User: How does a binder grip a site that mixes exposed strand backbone, greasy side chains and charged lysines? The target is a ribosomal RNA adenine methylase transferase N-terminal domain-containing protein.

Target: MQLITFLNEFIKHPKHTGAIAPSSKILAKKMVDVIDFNRAKCIVELGPGTGAFTKEIIKRKKKETIFLLIEINEVFFKELKRKFKDEQNVIVIHGSAENIKKYMEQLNIECIDYVLSGLPFTSLPEEVSKRILNSVMETIHENGEFITFQYSLVKKGFIQHFFPEITLEKVWFNFPPAYVFSCKKELRGAYV

Starting nanobody: QVQLVETGGGLVQAGGSLRLSCAASGRTFSILILAWFRQAPGTEREFVALIFRLGGTNYADSVKGRFVISRDNDKNMAYLQMNSLKSEDTAIYYCGASLGLDEWTTRGTSGYDYWGQGTQVTVSS

Reply: The structures here are predicted, and every verdict on binding is computed from them, not measured. Numbering is sequential, not by an antibody scheme.

The binder's CDR3 loop pairs with the target strand at V92 and H94 and forms salt bridges to target K81 and K102. CDR2 covers a helix end at target Q106 and L107, while CDR1 reaches target K85, D86 and I91.

User: Compare the R53L, G100S variant with the start: which binds more tightly?

Reply: The start, by a wide predicted margin, so it remains the working design. In CDR2, position 53 loses its faint contact with target I91. In CDR3, serine rests against target F77 and K81, where glycine only grazed K81 and V92, but binder L99 leaves K81. Neither edit can be blamed alone.

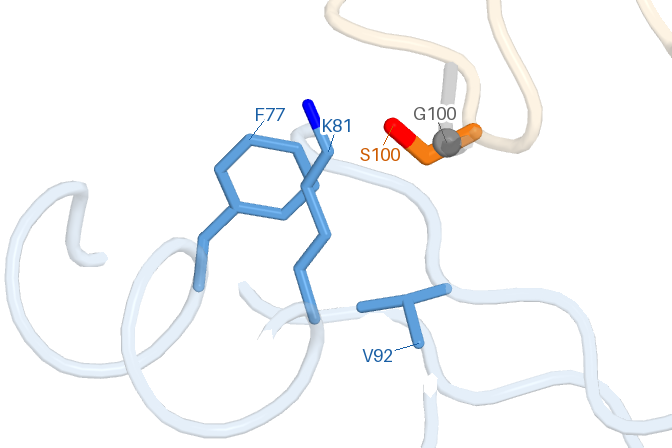
G100S beside target F77, K81 and V92, with the old side chain gray, the new orange and target residues blue. In every panel, a dashed line is a polar contact in that particular model; the description keeps to bonds found in a majority of the models.

User: Are F52V and G100E likely to strengthen binding?

Reply: No, they are predicted to weaken it greatly. Binder F52 lay against target Q106 and L107, and valine may be too short to replace it. The variant cannot be placed reliably, so its contacts are unknown.

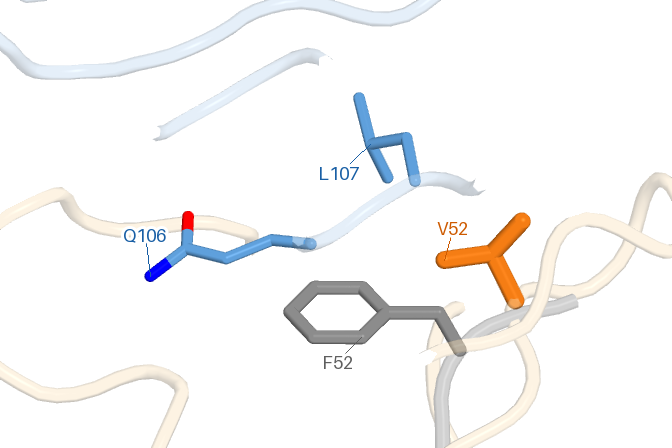
F52V beside target Q106 and L107.

User: Would E103T with W104I outcompete the working design?

Reply: No, it is expected to lose heavily. In CDR3, threonine keeps the backbone bond to target H94 but loses the salt bridge to K102 and hydrogen bond to Y103. Isoleucine still meets target H94 and G95 but lacks tryptophan's reach to I4. Either loss could matter.

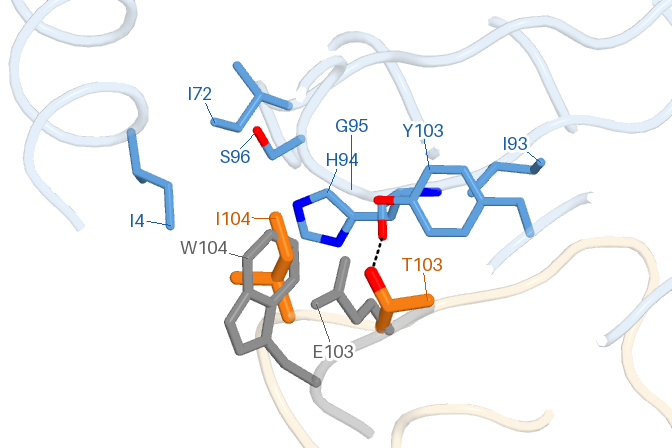
E103T and W104I near target I4, H94, G95 and Y103.

User: Quick check on F29L and L32F: gain, loss, or wash?

Reply: A large predicted loss. In CDR1, F29 touched target D86 and L32 touched target I91. A ring at 32 might crowd that spot, but there is no dependable complex to confirm it.

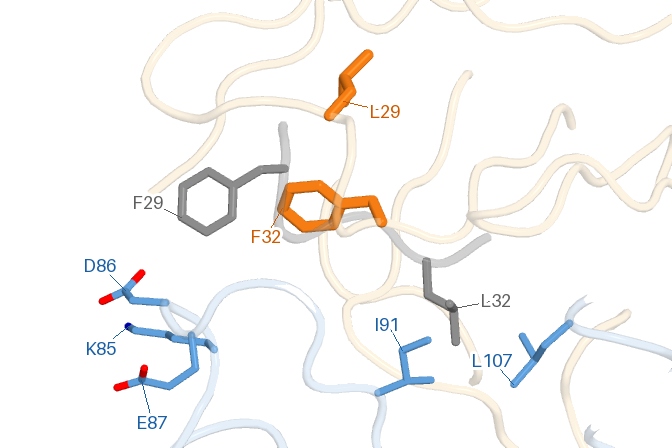
F29L and L32F near target D86, I91 and L107.

User: Which binds more tightly, the working design or a variant with F29D, G56N and G100N?

Reply: The working design is predicted to, by far, and the variant's placement is uncertain. Aspartate could repel target D86, where F29 rested. Both glycines sat at the surface, CDR2's G56 by target Q106, and may leave little room for asparagine.

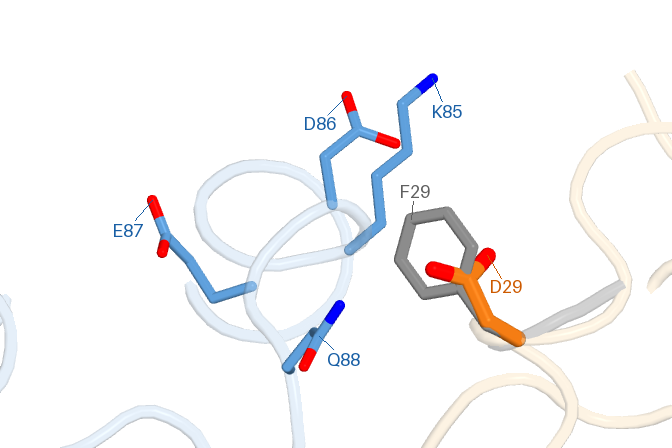
F29D, overlaid on the earlier pose, near target K85, D86 and E87.

User: Should F52Y and L54I strengthen binding?

Reply: No, the prediction is weaker binding. Tyrosine keeps the contacts with target Q106 and L107. Isoleucine stays on target L107 and adds I109, but L54's backbone hydrogen bond to target N108 disappears. That may outweigh a new bond from binder E103 to target N99.

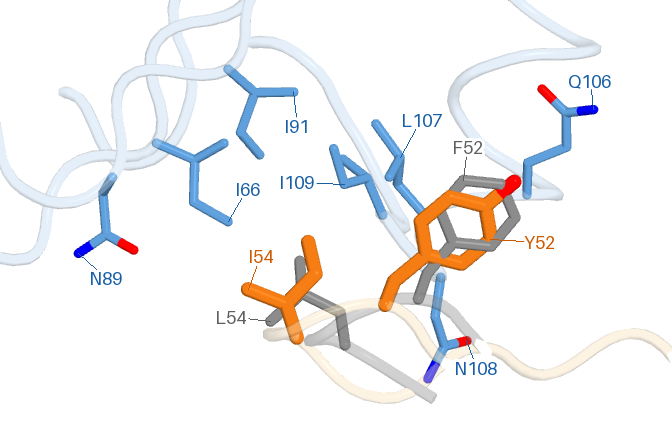
L54I and F52Y near target Q106, L107, N108 and I109.

User: Would R27Y, G56Y and G100Q together outcompete the working design?

Reply: No, they are predicted to fall far behind, with no trustworthy binding arrangement. Tyrosine cannot keep the salt bridge from CDR1's R27 to target D86, and replacing two interface glycines may add crowding.

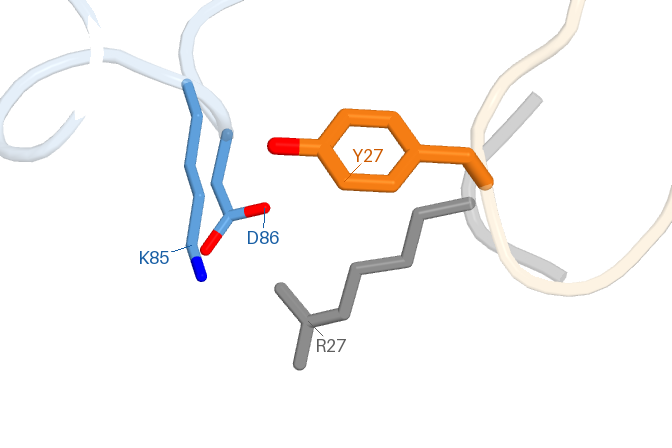
R27Y, overlaid on the earlier pose, beside target K85 and D86.

User: R53M, L54F and D113E: gain, loss, or wash?

Reply: A large computed loss. Methionine settles on target I91, phenylalanine trades target L107 and N108 for I66, N89 and I91, and CDR3's E113 keeps the salt bridge to target K81. In CDR1, I31 gains target K85, but F29, S30 and L32 lose their contacts, suggesting that the altered CDR2 displaces its neighbour.

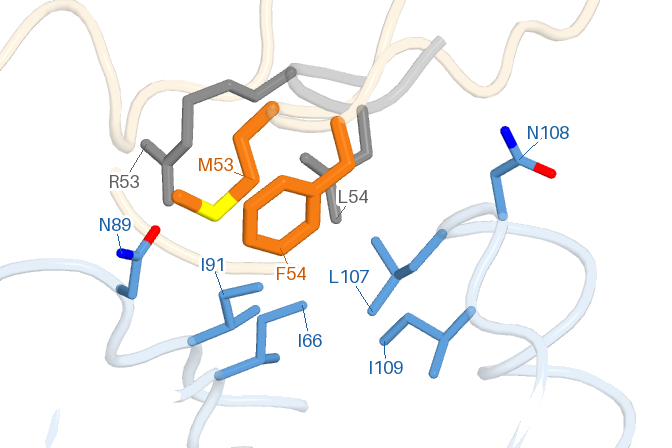
L54F and R53M near target I66, N89, I91 and L107.

User: Compare L54R plus G100F with the working design: which binds more tightly?

Reply: The prediction strongly favors the working design. Arginine puts a charge where leucine met greasy target L107, and phenylalanine adds bulk near target K81 and V92. Both are only possible causes, since the variant finds no convincing fit.

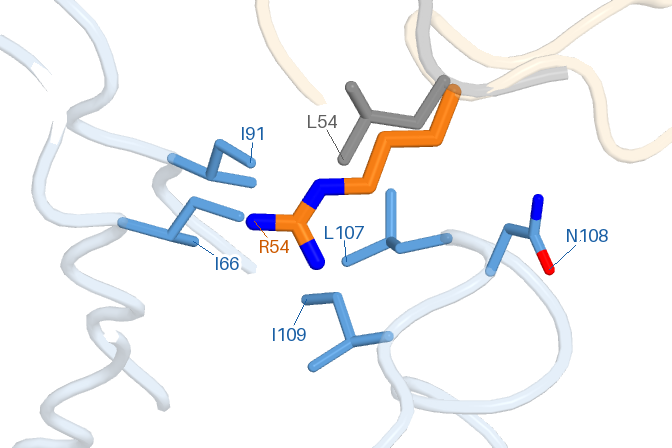
L54R, overlaid on the earlier pose, near target L107, N108 and I109.

User: Are R53I, L54G and G100S likely to strengthen binding?

Reply: Yes, predicted binding improves, and this becomes the working design. Binder I53 now lies against target L107, formerly L54's partner, and G54 bonds backbone to backbone with target Q106 in place of the N108 bond. Binder S100 meets target F77 and hydrogen-bonds to K81. Binder L32 gains target L107 and binder L101 gains Q106, while F29 and S30 let go and F52 leaves L107.

Glycine's flexibility may let CDR2 reseat on the helix end. G100S also appeared in a losing trial, so the credit belongs to the combination.

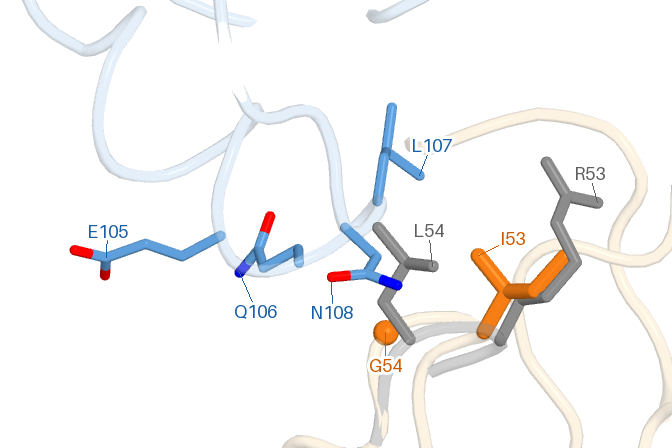
L54G and R53I near target Q106, L107 and N108, with the old binder overlaid on the new pose.

User: Would F52L, G54Q and E103S outcompete this working design?

Reply: No, they are expected to lose badly. Leucine still touches target Q106. Glutamine reaches target L107 and N108 but gives up the backbone bond to Q106. Serine holds target H94 yet loses N99, K102 and Y103, which suggests that strand pairing cannot replace the acid's contacts.

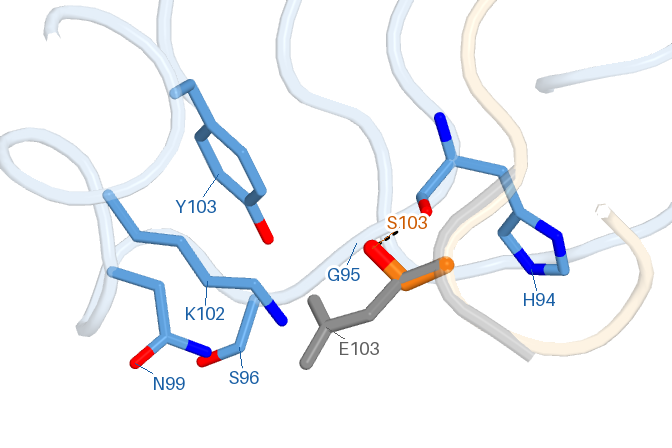
E103S near target H94, N99, K102 and Y103.

User: Quick check on L101F, E103R and D113N: gain, loss, or wash?

Reply: A severe predicted loss, leaving the binder's position unresolved. The edits remove the acids paired with target K102 and K81, and arginine may repel K102. Phenylalanine might also overfill leucine's place among target I93, Y103 and Q106.

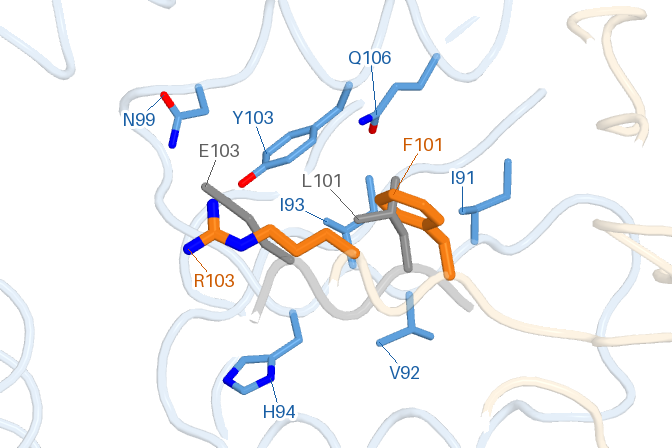
L101F and E103R near target I93, H94, Y103 and Q106.

User: Which binds more tightly, the F52Y, D102E, E103Q variant or the working design?

Reply: The working design, as modelled. Tyrosine adds a hydrogen bond to target Q106. Binder E102 keeps target F77 and the hydrogen bond to H94 but no longer nestles against that histidine. Binder Q103 hydrogen-bonds to target K102 and Q106, perhaps a poor exchange for the salt bridge and the bonds to N99 and Y103.

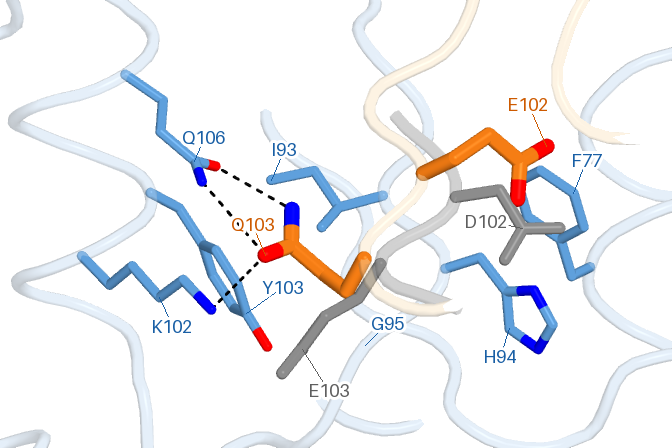
E103Q and D102E near target F77, H94, K102 and Q106.

User: Are L101I and E103D likely to strengthen binding?

Reply: Yes, tighter binding is predicted, and both edits join the working design. Isoleucine preserves the strand pairing and contacts with target I93 and Q106, exchanging Y103 for L107. Aspartate keeps target K102 and Y103, drops N99 and gains G95. A beta-branched residue suits a strand, and the shorter acid may sit more snugly, but the trial does not separate them.

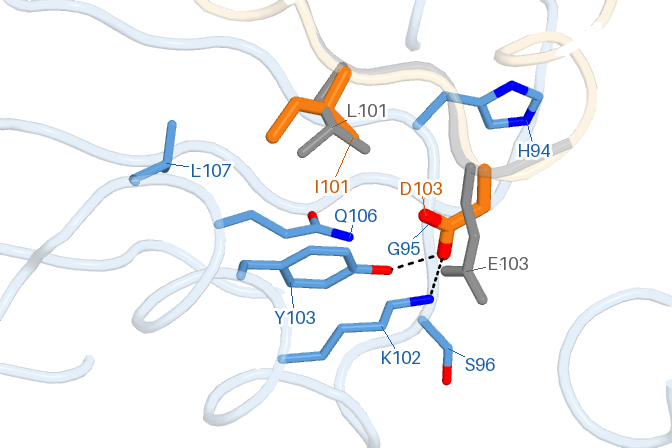
L101I and E103D near target G95, K102, Y103 and L107.

User: Would S98D with I101G outcompete the working design?

Reply: No, it is predicted to lose by a long way, and no reliable complex emerges. Glycine removes the side chain covering target I93, Q106 and L107 and may loosen the paired backbone. CDR3's S98 had no lasting contact, so the aspartate's role is unclear.

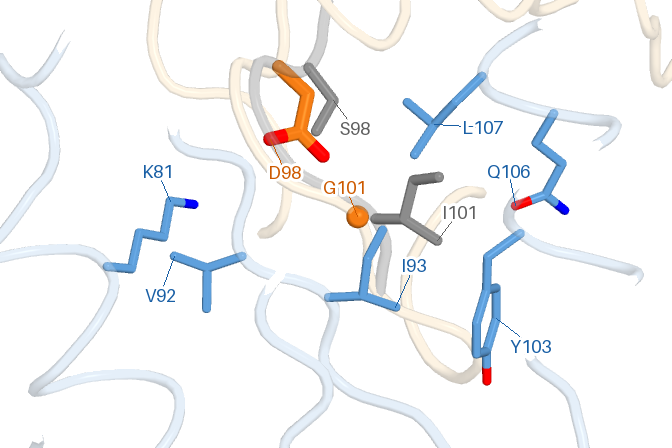
I101G and S98D near target K81, I93, Q106 and L107.

User: Which design comes out best, and what does this target want?

Reply: The best carries R53I, L54G, G100S, L101I and E103D. It is predicted to bind far better than the start, with a confidently modelled interface.

Final design: QVQLVETGGGLVQAGGSLRLSCAASGRTFSILILAWFRQAPGTEREFVALIFIGGGTNYADSVKGRFVISRDNDKNMAYLQMNSLKSEDTAIYYCGASLSIDDWTTRGTSGYDYWGQGTQVTVSS

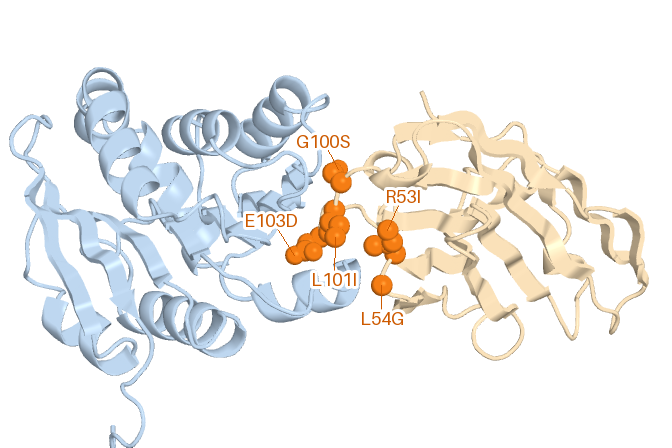
The final complex, with the target pale blue, the binder pale orange and side chains changed from the start as orange spheres.

The predictions favor a CDR3 whose backbone pairs with target V92 and H94. It carries a branched aliphatic residue at 101 over target I93 and L107, D102 against target F77 and H94, and W104 reaching target I4 and I72. Acids at binder 103 and 113 meet target K102 and K81, and a small serine fits at 100. At the target's Q106 and L107, they favor binder L32, F52 and I53, with glycine at 54.

They disfavor variants that lose the acid at 103, put anything larger than serine at 100, place glycine or phenylalanine at 101, or replace F52. Since every trial combined edits, each preference is an inference.